Our target was the large ribosomal subunit protein bL25 from Bacteroidota.

Target sequence: MEYVKITGEARPDTGKKATKAVRNGGGVPCCIYGEKNINFSTTAKELKNLVYTPAFKLAEITIGGAAHKCILKDIQFHPTTEEIVHIDFQELIPKRSIKVEVPVTLTGVAKGVRSGGKMLHLLRRIKIKTTPEKLVDELIANVDRLELGQSMRVKEIEIPEGIEVLVSPNIPICQVEIPRALRSATAAAAAAEAAGK

Starting nanobody, numbered sequentially like the target: QVQLVESGGGLAKPGGSLRLSCVATGTITRIGAVGWYRQAPGKDRELVAEILGKSLFDYADSVKGRFTISRDDAKNAVYLQMSDLKSEDTAVYYCNIVLVYYDGGYHYADAYWGQGTRVTVSS

Co-folded model of the target and the binder:
């Protein structure tokens, strides 16, 4: 798993006035929630590789020479400027459960795609409950067996030990879409067979 | 689902100007970040310019004062105005658009890339 390294500066004053001053100075006020709460500030440039990328990543936040391994918990964006207003982080504490959404990666080449179908990725992330020791940065769904028109559901993917899936097992992850031309030909063939009986 | 169409590349003389355009089509939600990258032959892809949110601009040192990135949300478009072009600006230029999604206390992002538009600067 890959950690995004972030340098932060401790901020002892966290009142409304002090928080506004941090933003007015170009900083982003943040908090780490763990055994003790830690308030700090950083910059949007430091946060870029955590916030504006599709990859699931953990944060390693260095404050006063001490590193904290965290997950991103919540982001607040300004409604008009779309700047980052505040971020909450959850510190990773051994043996303590966390809830996180992890991406689902499709592997292999579906039989239906080889036959001209198109893979649709319907559910891109799955919410899980796990501990820091069992955390993964992705779930793998092998799609080799999927034929034209077939789908794969959450219950059909392999879940690593120590991970609890928090979404319905019946939600479809992906589907091999039948090409429009083939759908029309199949419908015509079925209609011809029924008529020719 | 989201397609990026780049245009505006081509041949330019040293000291000349080009304007690159990148238009996103499909299901466009919230654009959280935009950027232009370039890759010269035999080199790694490098950031040229980016906007994080609507107002945080950053430029590679080699293009500061010469290139300007902008975005037009009404058109779902990103532009790179290139001025005072130099031979070292010769590269394939790639548009990057990052869509962000959030729901109260939960967010994720998807990144999209164009196929590239070639810029050649030669005398």
């Amino acid at each position: 798993m890959e950690y995004v390294k972030i340098t932060g500066e401790a901020r002892p004053d966290t009142g409304k006035k002090a928080t506004k001053a941090v933003r007015n100075g170009g900083g982003v006020p943040c908090c780490i929630y763990g055994e003790k709460n830690i308030n700090f500030s950083t910059t949007a440039k430091e946060l870029k590789n955590l916030v504006y990328t599709p990859a699931f990543k953990l944060a390693e936040i260095t404050i006063g020479g001490a590193a904290h391994k965290c997950i991103l918990k919540d982001i607040q964006f300004h409604p008009t400027t779309e700047e980052i207003v505040h971020i909450d982080f959850q510190e990773l504490i051994p043996k303590r459960s966390i809830k996180v959404e992890v991406p689902v990666t499709l592997t292999g080449v579906a039989k239906g795609v080889r036959s001209g179908g198109k893979m649709l990725h319907l559910l891109r992330r799955i919410k899980i409950k796990t501990t820091p020791e069992k955390l993964v940065d992705e779930l793998i769904a092998n799609v080799d067996r999927l034929e034209l028109g077939q789908s794969m559901r959450v219950k059909e993917i392999e879940i690593p030990e120590g991970i609890e899936v928090l979404v319905s097992p019946n939600i479809p992850i992906c589907q091999v879409e039948i090409p429009r031309a083939l759908r029309s030909a199949t419908a015509a063939a079925a209609a011809a067979e029924a008529a020719g009986k | 689902q989201v397609q990026l169409v780049e245009s505006g590349g081509g041949l330019a003389k040293p000291g000349g100007s080009l304007r690159l355009s990148c238009v996103a089509t499909g299901t466009i939600t919230r654009i959280g970040a935009v950027g232009w990258y370039r890759q010269a032959p035999g080199k790694d892809r490098e950031l040229v310019a980016e906007i994080l949110g609507k107002s945080l601009f950053d430029y590679a040192d080699s293009v500061k004062g010469r290139f300007t990135i902008s975005r037009d949300d009404a058109k779902n478009a990103v532009y790179l105005q290139m001025s005072d072009l130099k031979s070292e600006d010769t590269a394939v230029y790639y548009c990057n658009i990052v869509l962000v999604y959030y729901d109260g206390g939960y967010h994720y992002a998807d990144a999209y890339w164009g196929q590239g538009t070639r810029v050649t600067v030669s005398s």

All the structures and binding effects that follow, however plausible, were computed rather than measured.

## Variant 1

We began in the binder's CDR2 loop with Asp58 to Tyr. The aspartate formed a salt bridge with target Lys45. Predicted affinity was essentially unchanged, so the starting sequence remained the working design. Tyrosine still lay against Lys45, and that packing may have made up for the lost charge pair.

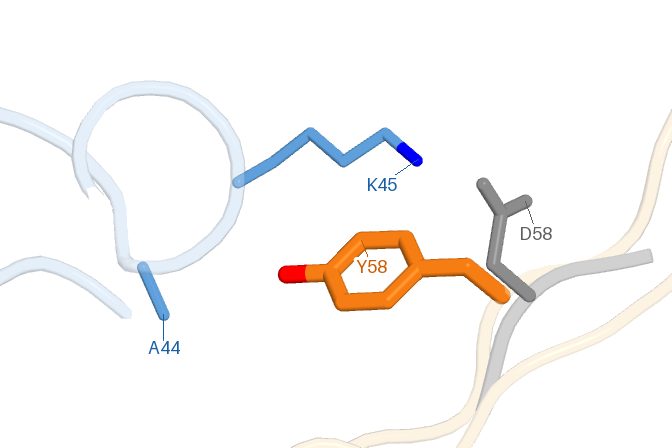
Asp58 to Tyr near target Ala44 and Lys45, with the old side chain gray, the new one orange and target residues blue. Only one of the repeated predictions is pictured each time, with dashes for its possible hydrogen bonds; the text counts only contacts that most of the models share.

## Variant 2

Next came Gly53 to Leu, where the glycine only grazed target Tyr52, Thr81 and Glu82. Computed binding went down sharply. No reliable pose emerged, so we could only suspect that this spot lacked room for leucine.

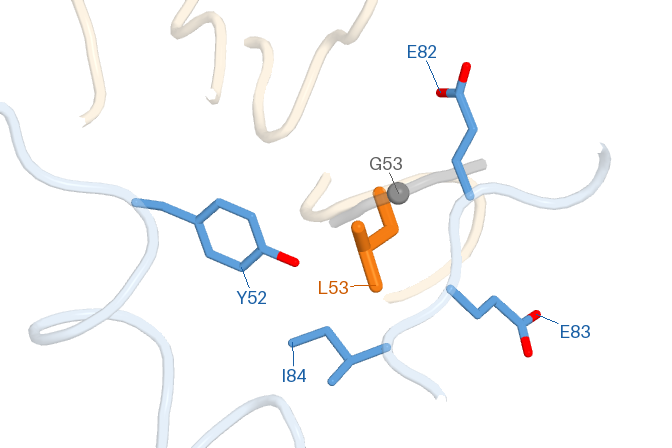
Gly53 to Leu near target Tyr52, Glu82, Glu83 and Ile84.

## Variant 3

Over in CDR3, His107 to Tyr replaced a ring resting on target Ile75. This variant was expected to be a stronger binder and became the working design. Tyrosine hydrogen-bonded to the backbone of target Val51 and packed against Val51, Lys57, Leu72, Ile75 and Phe77. The larger ring probably filled this mostly hydrophobic patch better, with its hydroxyl as an anchor.

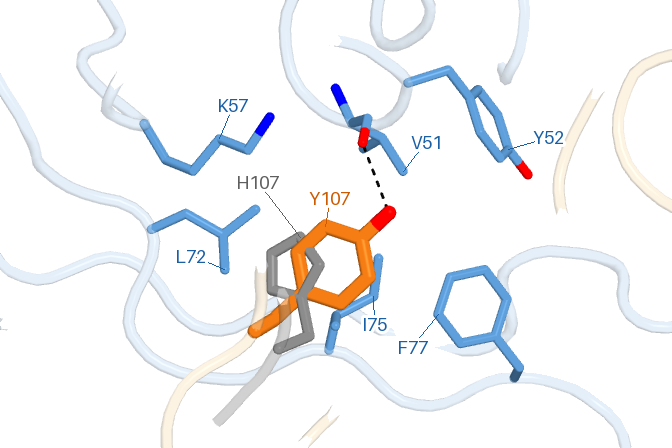
His107 to Tyr among target Val51, Lys57, Leu72, Ile75 and Phe77.

## Variant 4

Three mutations arrived together: Leu56 to Asp, Tyr108 to Phe and Ala111 to Glu. Leu56 brushed target Ala44 and Glu83, Tyr108 lay on target Arg125, and Ala111 on target Pro54.

Predicted affinity was lower. Phe108 and Glu111 kept those partners, while Asp56 skimmed target Ala44 and Lys45. Such similar contacts did not explain the loss.

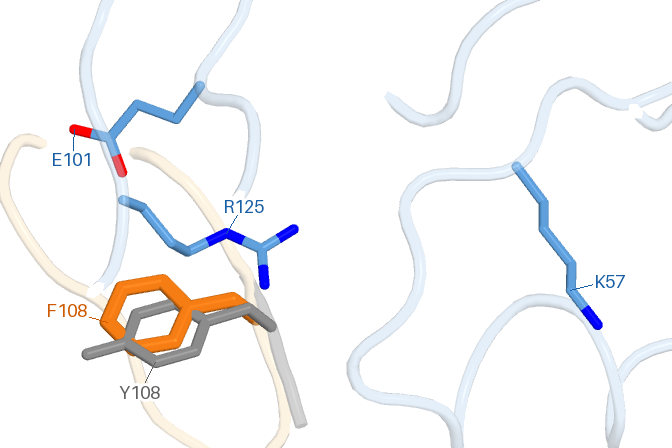
Tyr108 to Phe near target Lys57, Glu101 and Arg125.

## Variant 5

This variant combined Gly32 to Val, Gly53 to Asn and Val98 to Ser. Val98 packed against target Tyr52, which both glycines grazed, and Gly53 also brushed target Thr81 and Glu82.

The combination was predicted to be severely damaging. Yet Val32 packed against target Tyr52, Phe77 and Glu82, and both Asn53 and Ser98 hydrogen-bonded to Tyr52. The cost may have lain next door: binder Lys54 lost its backbone hydrogen bond with target Thr81, and binder Ser55 its bond to target Glu83.

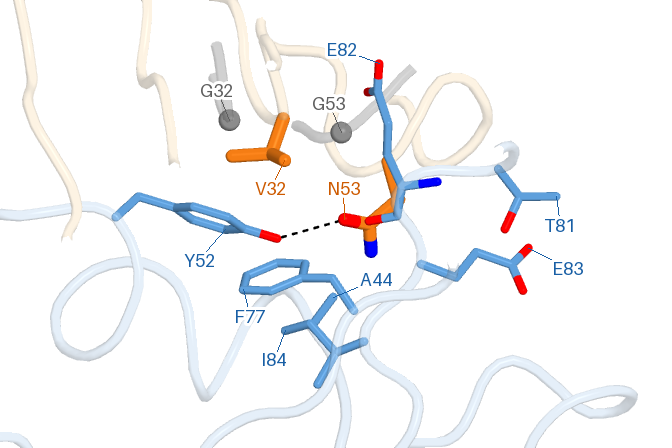
Gly53 to Asn and Gly32 to Val near target Tyr52, Phe77, Thr81, Glu82 and Glu83.

## Variant 6

Then came Ala33 to Lys, Ser55 to Arg and Tyr102 to His. Ala33 touched target Tyr52, while Ser55 and Tyr102 hydrogen-bonded to target Glu83 and Asp74, respectively.

Computed binding went up, and all three entered the working design. Lys33 stayed on Tyr52, Arg55 formed a salt bridge with Glu83, and His102 hydrogen-bonded to the backbone of target Ile75. A positive charge plausibly suited the target's acidic loop, though no mutation here was tested alone.

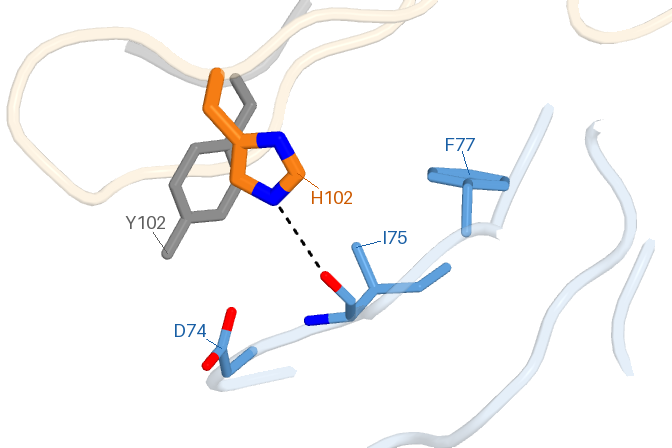
Tyr102 to His near target Asp74, Ile75 and Phe77.

## Variant 7

Gly53 to Ile brought us back to the glycine skimming target Tyr52, Thr81 and Glu82. Predicted affinity was far lower. Isoleucine packed against target Tyr52 and Glu83, but binder Lys54 lost its backbone bond to Thr81, and binder Arg71 its salt bridge with Glu82. As with leucine and asparagine, a side chain here probably disturbed the loop's fit.

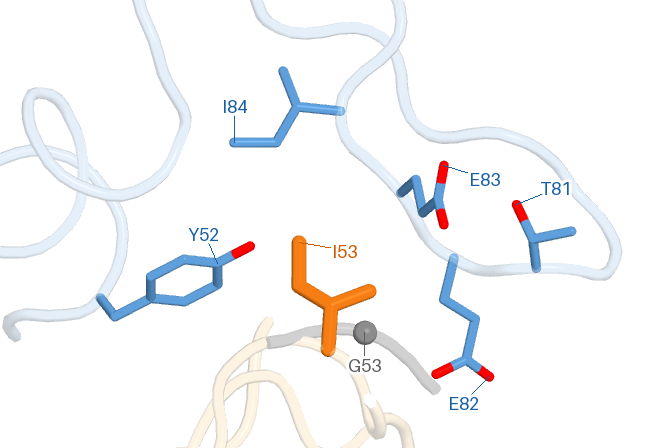
Gly53 to Ile near target Tyr52, Thr81, Glu82 and Glu83.

## Variant 8

Here we had Arg30 to Lys, Tyr107 to Arg and Ala109 to Asn. Arg30 paired with target Glu82, and Tyr107 occupied the hydrophobic patch. Ala109 touched target Tyr52 and bonded through its backbone to target Arg125.

This was expected to be a much weaker binder. Lys30 kept the salt bridge, but the pose shifted, Asn109 made only glancing contacts, and Arg107 ended up near the likewise positive Arg125. Losing the aromatic anchor and adding repulsion may both have contributed.

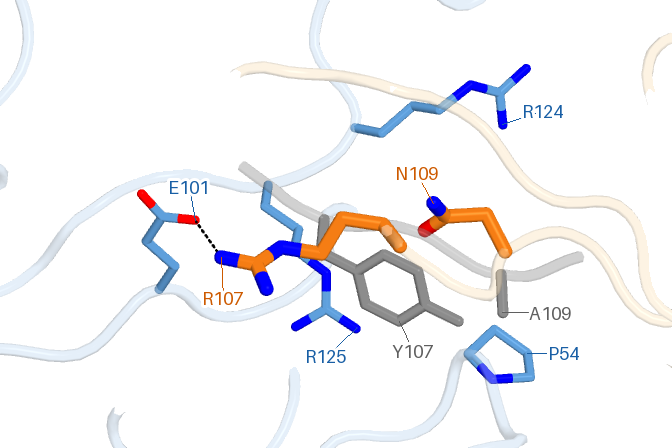
Tyr107 to Arg and Ala109 to Asn near target Pro54, Arg124 and Arg125, with the old binder overlaid on the new pose.

## Variant 9

Asp58 to Tyr returned, with the aspartate now only brushing target Lys45 and Lys48. The mutation was predicted to be tolerated, without a gain, and was not kept. Tyrosine again lay against Lys45, suggesting that this contact mattered little.

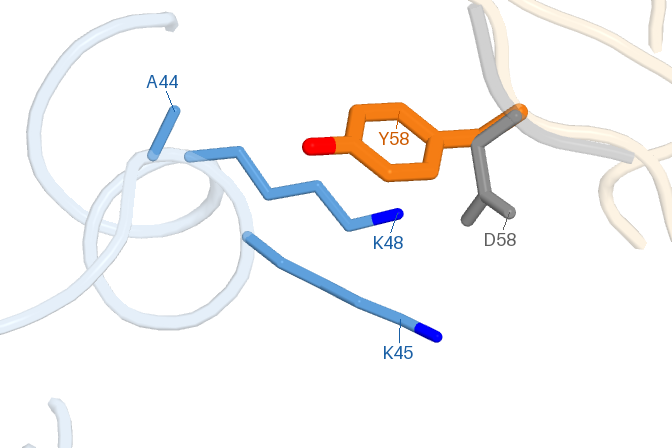
Asp58 to Tyr near target Ala44, Lys45 and Lys48.

## Variant 10

What about Tyr107 to Ile? The tyrosine contacted target Val51, Leu72, Ile75 and Phe77. Computed binding went down. Isoleucine reached only Leu72 and Ile75, the Val51 hydrogen bond vanished, and binder His102 lost its bond to Ile75. Hydrophobicity alone apparently could not replace tyrosine's reach and hydroxyl.

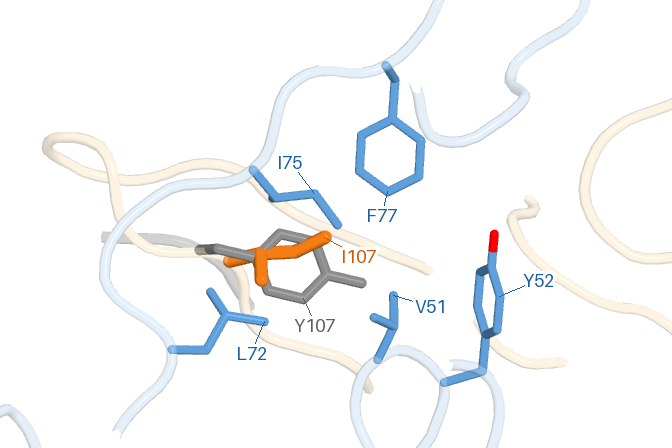
Tyr107 to Ile among target Val51, Leu72, Ile75 and Phe77.

## Variant 11

Gly32 to Tyr, Val98 to Tyr and Tyr107 to Phe came as a set. Gly32 grazed target Tyr52, Val98 rested on it, and Tyr107 bonded to target Val51.

Predicted affinity was much lower, and the complex could not be modelled with confidence. Two new rings might have crowded Tyr52, and phenylalanine lacked the anchoring hydroxyl, but these effects could not be separated.

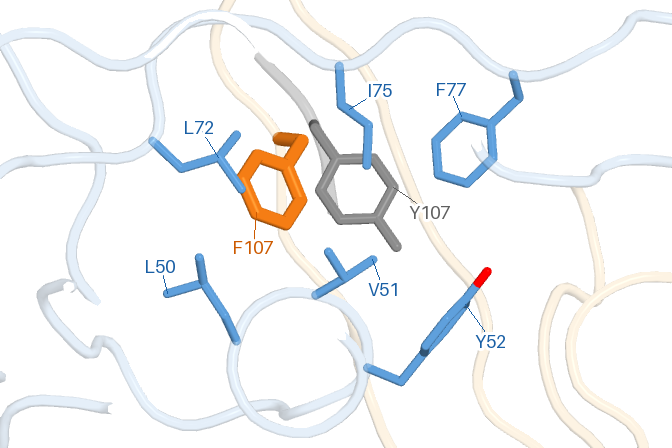
Tyr107 to Phe near target Val51, Tyr52, Leu72, Ile75 and Phe77.

## Variant 12

Gly32 to Arg changed just the CDR1 glycine that lightly touched target Tyr52. This was predicted to be damaging. Arginine packed against target Tyr52 and Phe77, while binder Val100 lost its contact with Tyr52. The long side chain seemed to compete with existing packing.

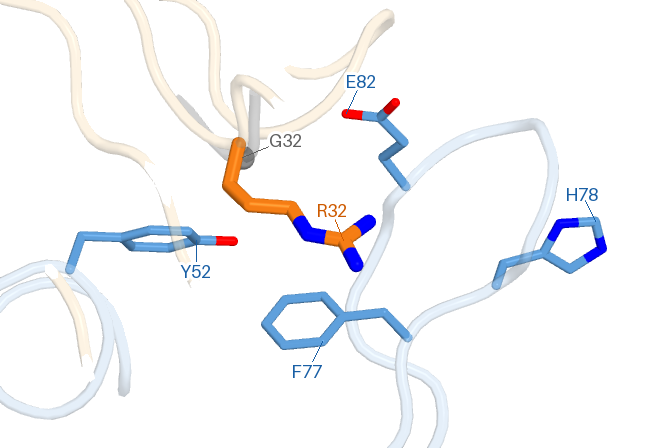
Gly32 to Arg near target Tyr52, Phe77, His78 and Glu82.

## Variant 13

The next mutations were Phe57 to Leu, Tyr107 to Ile and Ala109 to Thr. Phe57 had no consistent target partner, Tyr107 filled the hydrophobic patch, and Ala109 contacted target Tyr52 and Arg125.

Computed binding fell steeply. Leu57 remained unengaged, Ile107 touched only target Ile75 and Phe77, and Thr109 bonded to target Thr53 and Lys57. Binder Tyr106 also lost its packing against target Val100 and Lys127. The drop exceeded that for Ile107 alone, suggesting a further cost from at least one companion mutation.

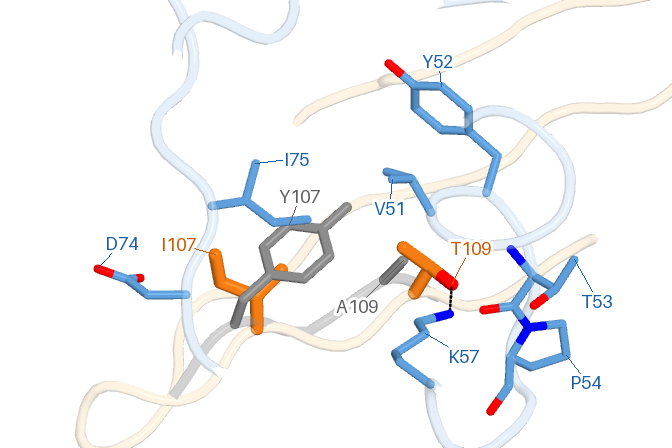
Tyr107 to Ile and Ala109 to Thr near target Val51, Tyr52, Thr53, Lys57 and Ile75.

## Variant 14

Within CDR3, we then had Val98 to Pro, Tyr101 to Val and Tyr107 to Asp. The old residues respectively rested on target Tyr52, brushed target Arg125 and filled the hydrophobic patch.

A far weaker binder was expected. The pose moved, and none of the new residues held a steady target contact. Aspartate was probably a poor match for the nonpolar patch, and proline may have reshaped the loop.

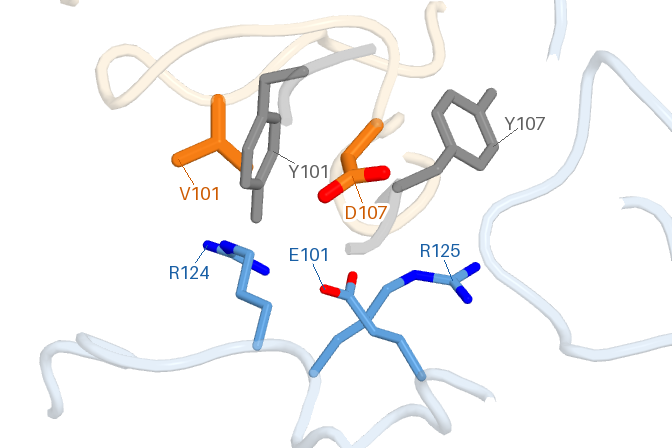
Tyr107 to Asp and Tyr101 to Val, with target Glu101, Arg124 and Arg125 and the old binder overlaid on the new pose.

## Variant 15

Glu50 to Asp shortened a side chain that packed and formed a salt bridge with target Lys48. Computed binding held about level, and the working design kept glutamate. Aspartate preserved the bridge without the packing, so side-chain length seemed unimportant.

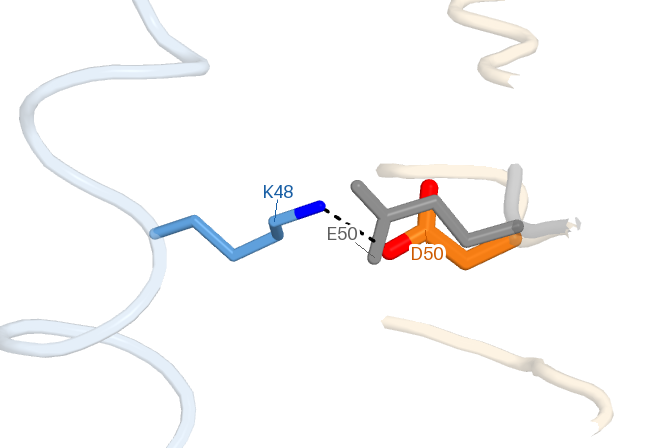
Glu50 to Asp beside target Lys48.

## Variant 16

Tyr108 to His exchanged a ring that lay against target Glu101 and Arg125 and hydrogen-bonded to the glutamate. The mutation was predicted to be advantageous and joined the working design. Histidine kept the packing and bonded to both residues. Its ring nitrogens, able to donate and accept hydrogen bonds, likely suited these oppositely charged neighbors.

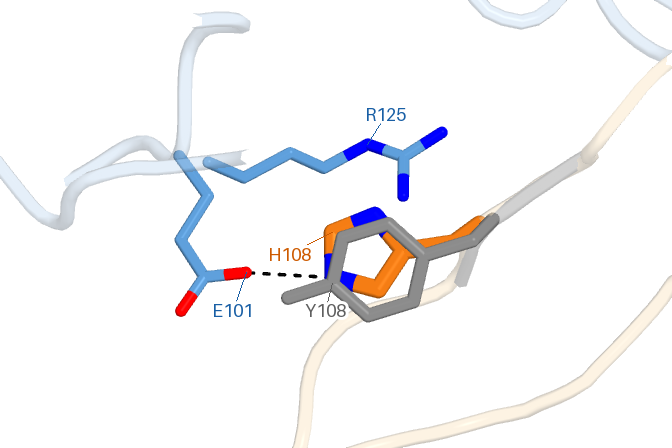
Tyr108 to His beside target Glu101 and Arg125.

## Variant 17

Val98 to Pro, Tyr107 to Trp and His108 to Glu followed. On the target, the valine touched Tyr52, the tyrosine the hydrophobic patch, and the histidine Glu101 and Arg125.

Predicted affinity was far lower. Trp107 still bonded to target Val51 but packed against Tyr52 instead of the patch. Pro98 lost contact, and Glu108 merely skimmed target Pro54 and Arg124. The binder shifted, breaking its Glu50 salt bridge with target Lys48, which suggested a broad loss of fit.

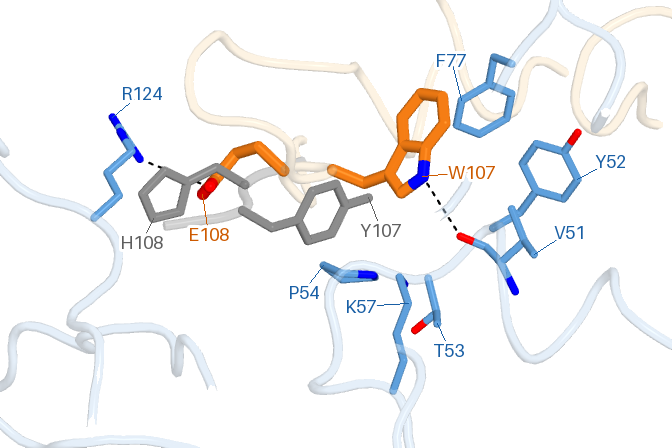
Tyr107 to Trp and His108 to Glu near target Val51, Tyr52, Pro54 and Arg124, with the old binder overlaid on the new pose.

## Variant 18

His108 to Phe replaced the ring bonded to target Glu101 and Arg125. Computed binding went down. Phenylalanine packed against both but could hydrogen-bond to neither, supporting the idea that histidine's polar atoms mattered.

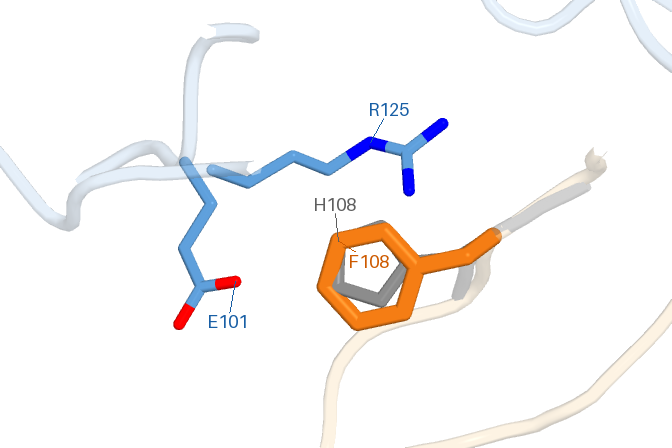
His108 to Phe beside target Glu101 and Arg125.

## What the predictions favored

The best design was variant 16, carrying Ala33 to Lys, Ser55 to Arg, Tyr102 to His, His107 to Tyr and Tyr108 to His. Its predicted affinity was far higher than at the start, and its interface was confidently modelled.

Final sequence: QVQLVESGGGLAKPGGSLRLSCVATGTITRIGKVGWYRQAPGKDRELVAEILGKRLFDYADSVKGRFTISRDDAKNAVYLQMSDLKSEDTAVYYCNIVLVYHDGGYYHADAYWGQGTRVTVSS

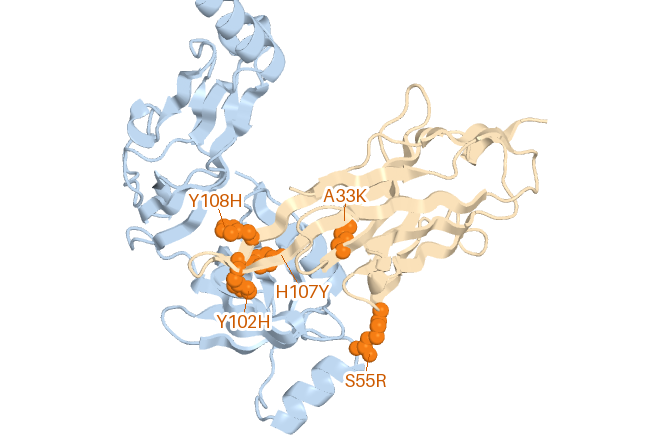
The final complex, with the target pale blue, the binder pale orange and side chains differing from the start as orange spheres.

So what did this target want? In CDR3, the predictions favored tyrosine at 107, spanning the target's hydrophobic patch and bonding to Val51, and histidine at 108, linking target Glu101 and Arg125. Compact nonpolar residues at binder positions 98, 100 and 109 surrounded target Tyr52, though none was varied alone.

Elsewhere, the favored design matched charges: binder Arg55 and Arg71 faced target Glu83 and Glu82, and either acidic residue at binder position 50 served target Lys48. Glycine at binder position 53 appeared to protect the backbone bond between its neighbor Lys54 and target Thr81.

The predictions argued against bulk at binder positions 32 and 53, an aliphatic or charged residue at 107, and a purely nonpolar ring at 108. They also warned against gaining new contacts at the expense of those that neighboring residues already made.